Student: The target is a carboxypeptidase regulatory-like domain-containing protein from a Planctomycetota bacterium.

Target sequence: MTCTVFGTVYDSGSTVLTAAVVSTPNVNVNNASGSYYFQTATSGTFNVTATCANYVQQTIAVPVANGQSKSQDFHLTHV

Starting antibody Fv: VH: EVQLQQSGPELVKPGASVKISCKASGYTSPFFDINWMKQSPEKSLEWIGEIMNFLDLRTDNQKFKAKATLTVDKSSSTAYMQLKSLTSEDSAVYYCAREDDDYWGQGTSVTVSS VL: DIVLTQSPASLAVSLGQRATISCRASESVNEFGKDYLQWYQQKPGQPPKVLIYAANKLQSGVPARFSGSGSGTDFSLNIHPVEEDDIAMYFCQQFVQNPKTFGGGTKLEIK

Folding the sequences together gives this model.
């Protein structure tokens, strides 16, 4: 069953960081203007990392149940 | 703030179809994931299915597979649910909700009268 | 399908006392150390509102007198102290597997 994670990367407020890149090991992540999604065939906990120039990167552990979707937003702190 | 605005109440005859809309606003993300629920007059809640606008992905509860069709308008933040071949058992309040089920629309009352 | 059995179906509690609502799942709702169980409050004419997520975590803006406990298959919602504003229907929901399912609901009244 397909598991889906998606979300948006913001600064410490509510401004979308359109240059942000989200990644997780062993999975192709689709990024578009600060929003992202990925799908996997297996449930699990995914270490999802958001990066953006001039911001401190953040990694969040995202548990996704079998066949479910999960929204995970990021709020990055400016260096 | 996120808001889910559903279309208004429907009074319909048996055998007809209805199409309920759920328009999302206040999202900064172009991606959303909408769940649909039925609440019967005796208040029981049932999950109908889920649809994502970014993957054209639809997941149905098998109980509702023949009854309900979920769609999205990819150019807008609007999800739709069509209910067909209506009977009195379809009379209920129908809700849309965000994928975490933390923002629910106001509900759409469907009344099927003979 | 995972069946969620709520008890009691209705509950009358004096102001200031404790209300306890049980939700029992026919299968574990735990996956990778997380319980995929939420609690909702629904007042008349309103959509359900999340109170508790991940079995025991308080949703933002929800009063601390609401709490959730349990794991795996046995869960409880506690309200202490009960206030008049708490008159509502309460539901549990699992989403560890499809179809997502709800408990039958518990009506809370003040006696």
């Amino acid at each position: 069953m397909t598991c889906t994670v998606f979300g948006t990367v913001y600064d410490s407020g509510s401004t979308v960081l359109t240059a942000a890149v989200v990644s997780t090991p062993n999975v192709n992540v689709n990024n578009a203007s600060g929003s992202y999604y990925f799908q996997t065939a297996t449930s699990g906990t995914f270490n999802v990392t958001a990066t953006c120039a001039n911001y401190v990167q953040q990694t969040i552990a995202v548990p996704v149940a079998n066949g479910q979707s999960k929204s995970q937003d990021f709020h990055l702190t400016h260096v | 703030e996120v808001q889910l605005q559903q279309s208004g109440p429907e009074l319909v005859k048996p055998g007809a179809s209805v199409k309920i809309s759920c328009k999302a606003s206040g999202y900064t993300s172009p991606f959303f994931d909408i769940n649909w629920m039925k609440q019967s007059p005796e208040k029981s809640l049932e999950w109908i299915g889920e649809i994502m606008n970014f993957l054209d992905l639809r997941t149905d509860n098998q109980k509702f597979k023949a009854k309900a069709t979920l769609t999205v308008d990819k150019s807008s933040s609007t999800a739709y649910m069509q209910l067909k071949s209506l009977t009195s058992e379809d009379s209920a309040v129908y809700y849309c909700a965000r994928e975490d089920d933390d923002y629910w629309g106001q509900g759409t009352s469907v009344t099927v009268s003979s | 399908d995972i069946v969620l059995t709520q008890s009691p179906a209705s509950l009358a509690v004096s102001l200031g006392q404790r209300a306890t609502i049980s939700c029992r799942a026919s299968e574990s709702v735990n996956e990778f150390g997380k319980d995929y169980l939420q609690w909702y409050q629904q007042k008349p004419g309103q959509p359900p509102k999340v109170l508790i997520y991940a079995a025991n975590k308080l949703q933002s803006g929800v009063p601390a007198r609401f709490s959730g406990s349990g794991s795996g298959t046995d869960f409880s919602l506690n309200i202490h102290p009960v206030e008049e504003d708490d008159i509502a229907m309460y539901f549990c929901q699992q989403f560890v597997q499809n179809p997502k399912t709800f408990g039958g609901g518990t009506k809370l009244e003040i006696k």

Tutor: All structures and changes in binding here are computed predictions, with no measurement behind them.

Student: Numbering sequentially along each chain, heavy (HC) and light (LC), what do HC E50->L and LC K100->T do?

Tutor: HC E50, in CDR-H2, hydrogen-bonds to target S69, while LC K100 grazes target Q68. The variant is a poorer predicted binder, so the starting design remains the baseline. Its placement is too uncertain to explain why.

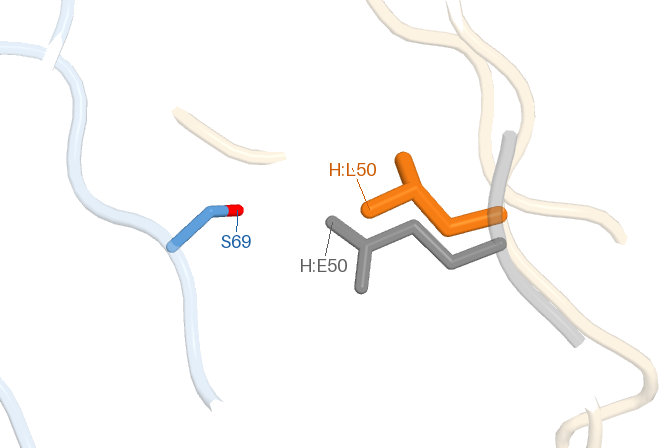
HC E50->L overlaid on the earlier pose near target S69, with the old side chain gray, the new orange and the target blue. Throughout, dashed lines are the polar contacts of just the one model drawn; only those that persist from model to model count as bonds in the text.

Student: And LC F32->D, in CDR-L1?

Tutor: The phenylalanine rests against target S43 and G44. This variant is predicted to bind more tightly and becomes the baseline. Aspartate hydrogen-bonds to target T45, suggesting that this edge suits a polar partner.

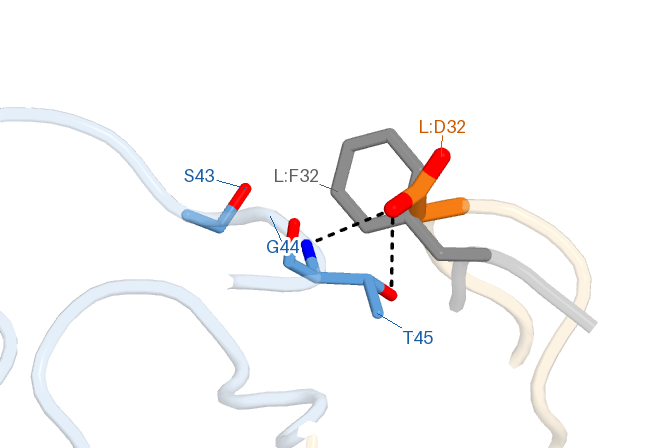
LC F32->D beside target S43, G44 and T45.

Student: What about LC K34->Y with LC F95->Y?

Tutor: The lysine contacts target P63; the phenylalanine, in CDR-L3, brushes target A65 and Q68. The result is a far better predicted binder, and both substitutions stay. The tyrosines keep those contacts while hydrogen bonds rearrange elsewhere. A ring may suit proline, but neither substitution is isolated.

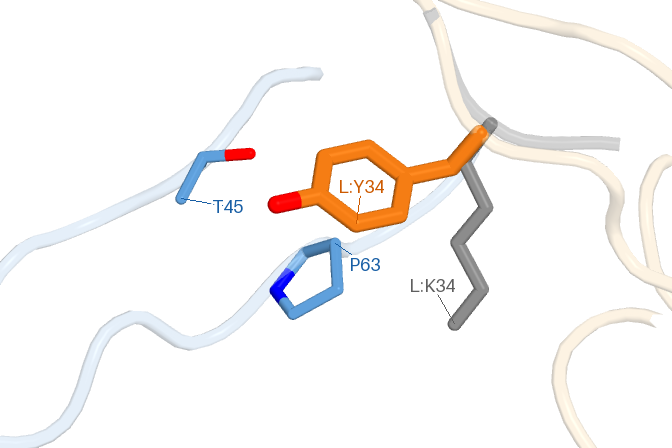
LC K34->Y near target T45 and P63.

Student: HC D33->V and M52->T?

Tutor: The aspartate touches target F6 and hydrogen-bonds to S69; the methionine meets target T4. Predicted binding is about the same, so the baseline stands. Valine lies against both of aspartate's partners, but threonine loses target T4, possibly offsetting a gain.

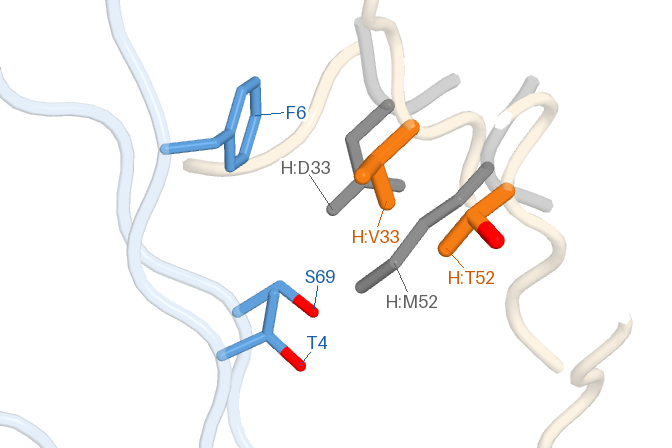
HC D33->V and M52->T with target T4, F6 and S69.

Student: How about HC P30->K with LC Y36->F?

Tutor: The proline, in CDR-H1, touches target S35. The tyrosine covers target P63 to A65, hydrogen-bonding to the backbone. By the model, this variant is more likely to bind, and it becomes the baseline. Lysine adds target A32 and a backbone hydrogen bond to S35. Phenylalanine keeps the packing, so the hydroxyl seems dispensable.

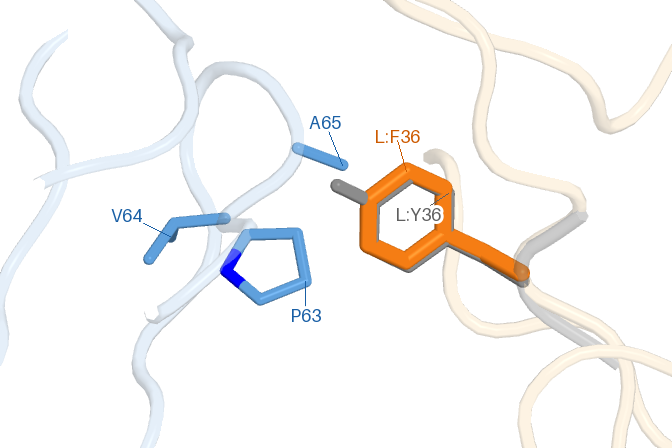
LC Y36->F against target P63, V64 and A65.

Student: HC D100->H and LC Y34->V?

Tutor: The aspartate, in CDR-H3, forms a salt bridge with target K70 and hydrogen bonds with S71; the tyrosine meets target P63. Predicted binding hardly changes, and neither is kept. Histidine still touches target K70 and valine P63, so those polar bonds may be optional.

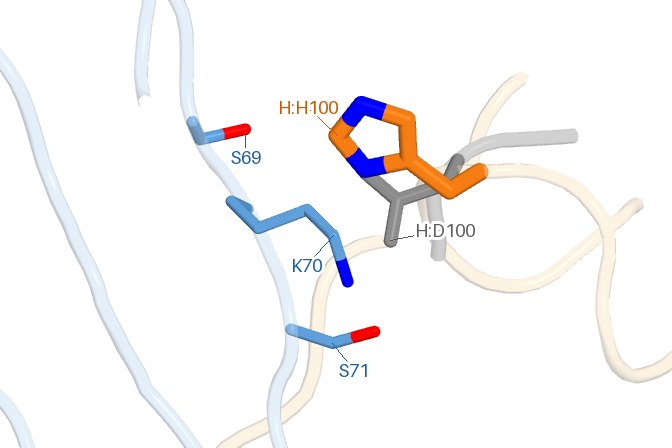
HC D100->H near target S69, K70 and S71.

Student: What happens with HC T28->N and F54->Y?

Tutor: The threonine hydrogen-bonds to target Y10, and the phenylalanine, in CDR-H2, sits against target T4, F6 and Y37. The variant is predicted to bind far more weakly and is dropped. Asparagine loses the hydrogen bond, while tyrosine keeps the ring's contacts. Either could be responsible.

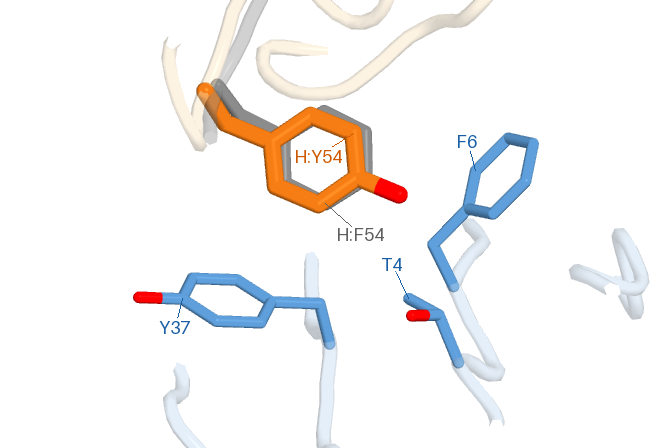
HC F54->Y with target T4, F6 and Y37.

Student: And HC F31->S with LC K100->Y?

Tutor: The phenylalanine, in CDR-H1, spans target A32, S35, Y36 and Y37; the lysine skims target Q68. This is a far poorer predicted binder, so the baseline holds. Serine reaches only target F6, tyrosine hydrogen-bonds to Q68, and the pose shifts. The lost ring may have been an anchor.

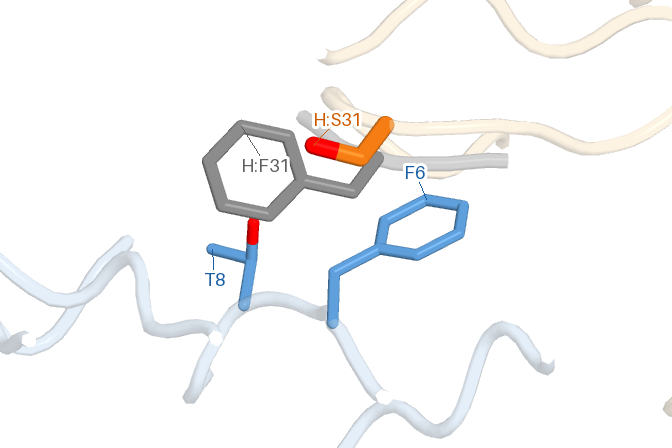
HC F31->S near target F6 and T8, with the old binder overlaid on the new pose.

Student: What does HC F54->Y do alone?

Tutor: Again the phenylalanine starts against target T4, F6 and Y37. The model makes this variant less likely to bind, and it is set aside. Here tyrosine retains only target Y37. Both variants carrying it suffer, suggesting that the patch accommodates a hydroxyl poorly.

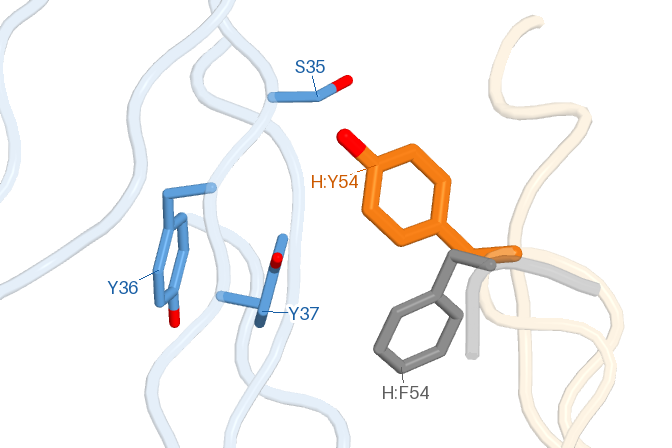
HC F54->Y near target S35, Y36 and Y37, with the old binder overlaid on the new pose.

Student: HC D100->E?

Tutor: The aspartate bonds to target K70 and S71. Predicted binding stays level, leaving the baseline unchanged. Glutamate keeps the salt bridge and touches target S71 and Q72 without the hydrogen bonds, again suggesting a tolerant position.

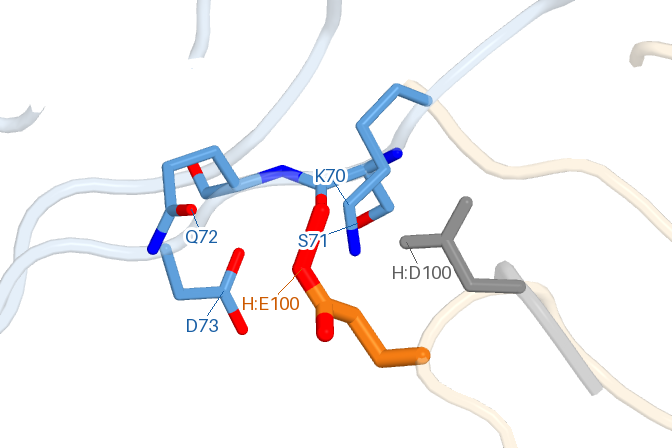
HC D100->E near target K70 to D73, with the old binder overlaid on the new pose.

Student: What about HC S29->R and L57->I?

Tutor: The serine hydrogen-bonds to target T8, and the leucine grazes target Q39. By the model, the variant is about as likely to bind, so neither stays. Isoleucine changes little, and arginine swaps the hydrogen bond for a salt bridge to target D73, perhaps an even trade.

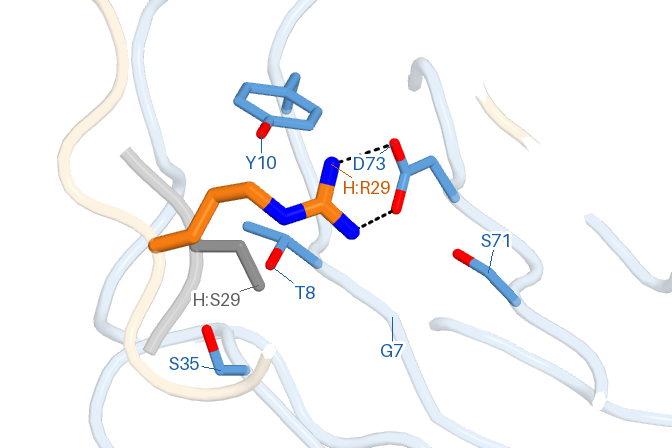
HC S29->R with target T8, S71 and D73.

Student: Suppose HC S29->R comes with HC K30->P, HC E99->D and LC F36->W?

Tutor: On the target, serine bonds to T8, lysine meets A32 and S35, glutamate brushes S71, and phenylalanine covers P63 to A65. This combination is predicted to bind more tightly and becomes the baseline. Arginine bonds to target S71 and D73, proline touches T8, and aspartate has no stable contact. Tryptophan may cover the same stretch more fully, though credit cannot be assigned.

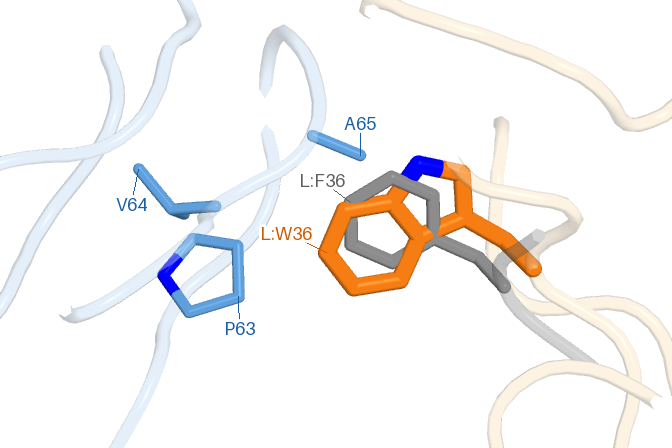
LC F36->W against target P63, V64 and A65.

Student: And LC W36->L?

Tutor: The tryptophan lies across target P63, V64 and A65. Leucine makes a far poorer predicted binder, so tryptophan stays. Only the target P63 contact survives, and nearby LC E31 loses target N66. This stretch apparently needs a broad aromatic face.

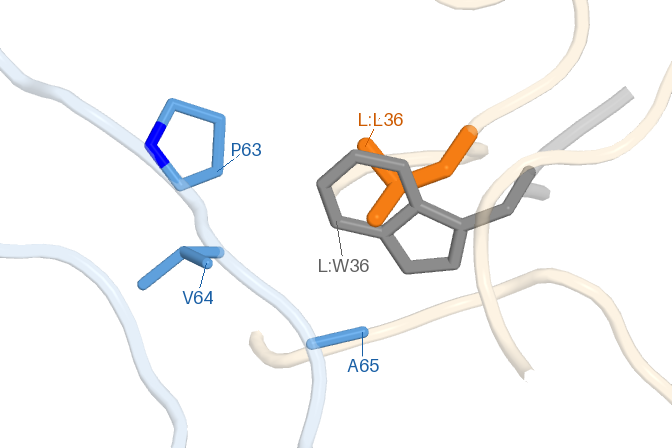
LC W36->L against target P63, V64 and A65.

Student: LC Y34->W with LC N98->Y?

Tutor: The tyrosine touches target P63, and the asparagine, in CDR-L3, hydrogen-bonds to target Q68. The variant is much less likely to bind, by the model, and is dropped. Tryptophan keeps target P63, but LC Y98 bonds to the backbone of target G67 instead, and LC E31 loses target S43 and A65. Added bulk may disturb these loops.

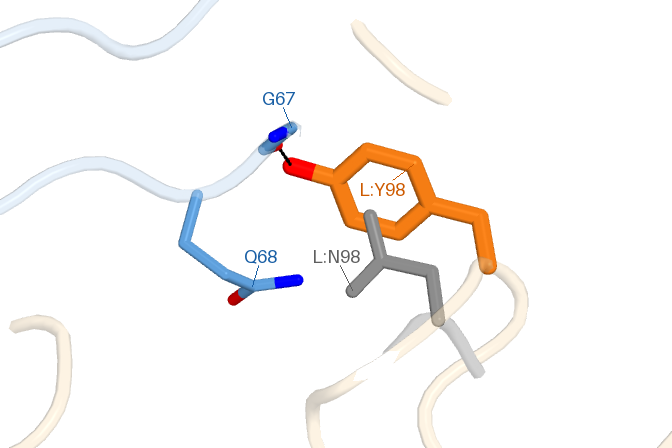
LC N98->Y beside target G67 and Q68.

Student: How do HC D33->V and R58->T fare?

Tutor: The aspartate meets target F6 and S69; the arginine, in CDR-H2, has no lasting contact. This is a better predicted binder and the new baseline. Valine and HC D99 both lie against target F6, while threonine makes no stable contact. Removing a charge beside that ring may help, but valine brought no gain alongside HC M52->T, so the partner substitution or background probably matters.

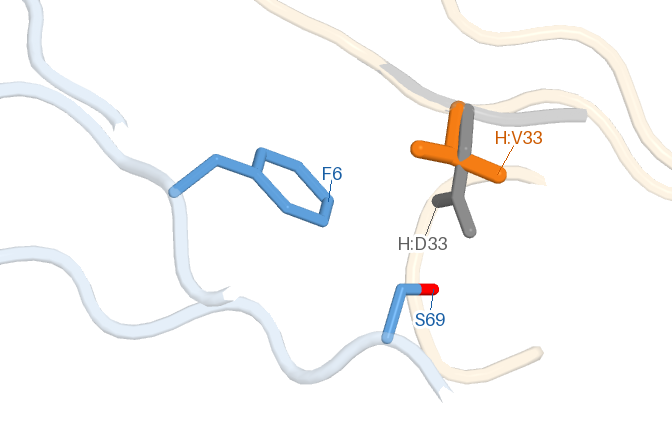
HC D33->V with target F6 and S69.

Student: HC T28->L and LC N98->Y?

Tutor: The threonine touches target V16 and bonds through its backbone to Y10; the asparagine bonds to target Q68. The pair is predicted to bind more weakly and is not kept. Leucine preserves threonine's contacts, whereas tyrosine again moves its hydrogen bond to target G67, making it the likelier cause.

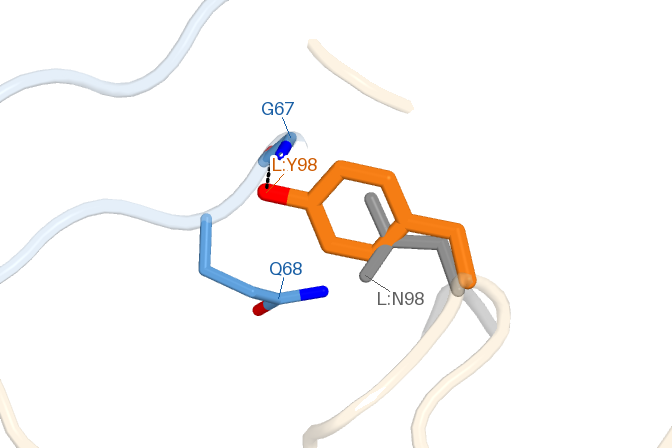
LC N98->Y near target G67 and Q68.

Student: What about HC R29->K with LC Y95->I?

Tutor: The arginine pairs with target D73, and the tyrosine skims target A65 and Q68. Predicted binding is much the same, so the baseline stands. Lysine keeps the salt bridge and bonds to target S71, while isoleucine remains peripheral. Either positive side chain seems to serve.

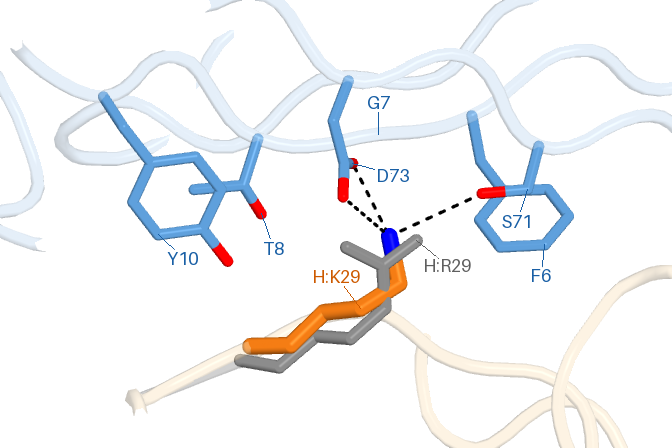
HC R29->K with target T8, S71 and D73.

Student: And HC F31->L with LC E31->A?

Tutor: The phenylalanine covers target S35 to Y37; the glutamate hydrogen-bonds to target S43 and N66. The variant is a poorer predicted binder and is dropped. Leucine touches target F6 and S35 but misses both tyrosines, and alanine makes no lasting contact. Both losses could contribute.

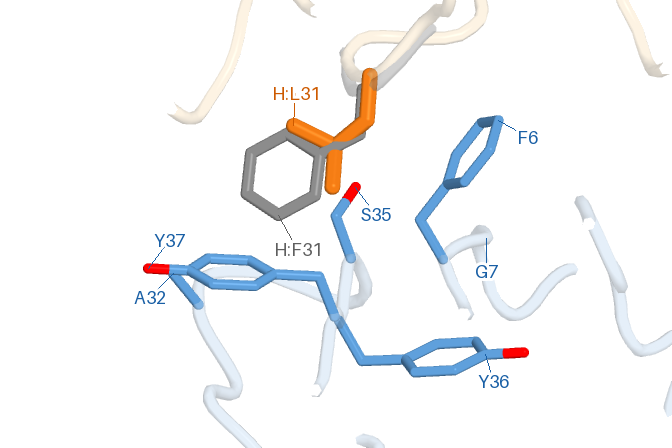
HC F31->L near target F6, S35, Y36 and Y37.

Student: Which design is best overall?

Tutor: The baseline carrying HC S29->R, D33->V, R58->T and E99->D, with LC F32->D, K34->Y, Y36->W and F95->Y. It is predicted to bind far more tightly than the start.

Its sequence: VH: EVQLQQSGPELVKPGASVKISCKASGYTRPFFVINWMKQSPEKSLEWIGEIMNFLDLTTDNQKFKAKATLTVDKSSSTAYMQLKSLTSEDSAVYYCARDDDDYWGQGTSVTVSS VL: DIVLTQSPASLAVSLGQRATISCRASESVNEDGYDWLQWYQQKPGQPPKVLIYAANKLQSGVPARFSGSGSGTDFSLNIHPVEEDDIAMYFCQQYVQNPKTFGGGTKLEIK

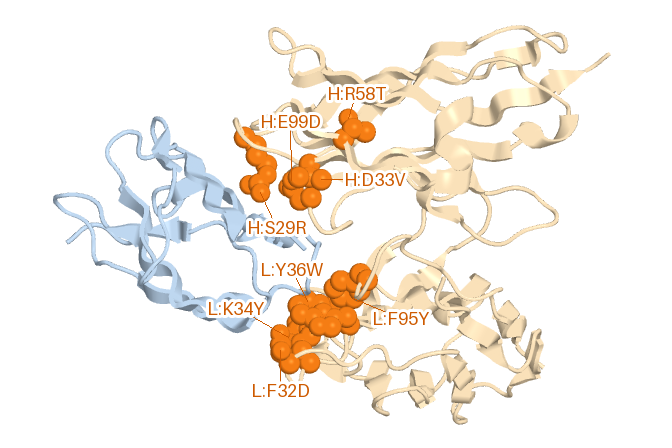
The final complex, with the target pale blue, the binder pale orange and side chains that differ from the start as orange spheres.

Student: So what does this target want from a binder?

Tutor: The predictions favor aromatic cover on two patches. Phenylalanines at HC 31 and 54 meet target S35 to Y37, T4 and F6, and a broad ring at LC 36 spans target P63 to A65. Around them, the model favors aspartate at LC 32 and, less certainly, glutamate at LC 31, asparagine at LC 98 and valine at HC 33. HC 29 and 100 supply salt bridges but tolerate change.

The predictions argue against leucine at LC 36 and tyrosine at HC 54. From paired substitutions only, they also discourage shrinking HC 31 or placing tyrosine at LC 98.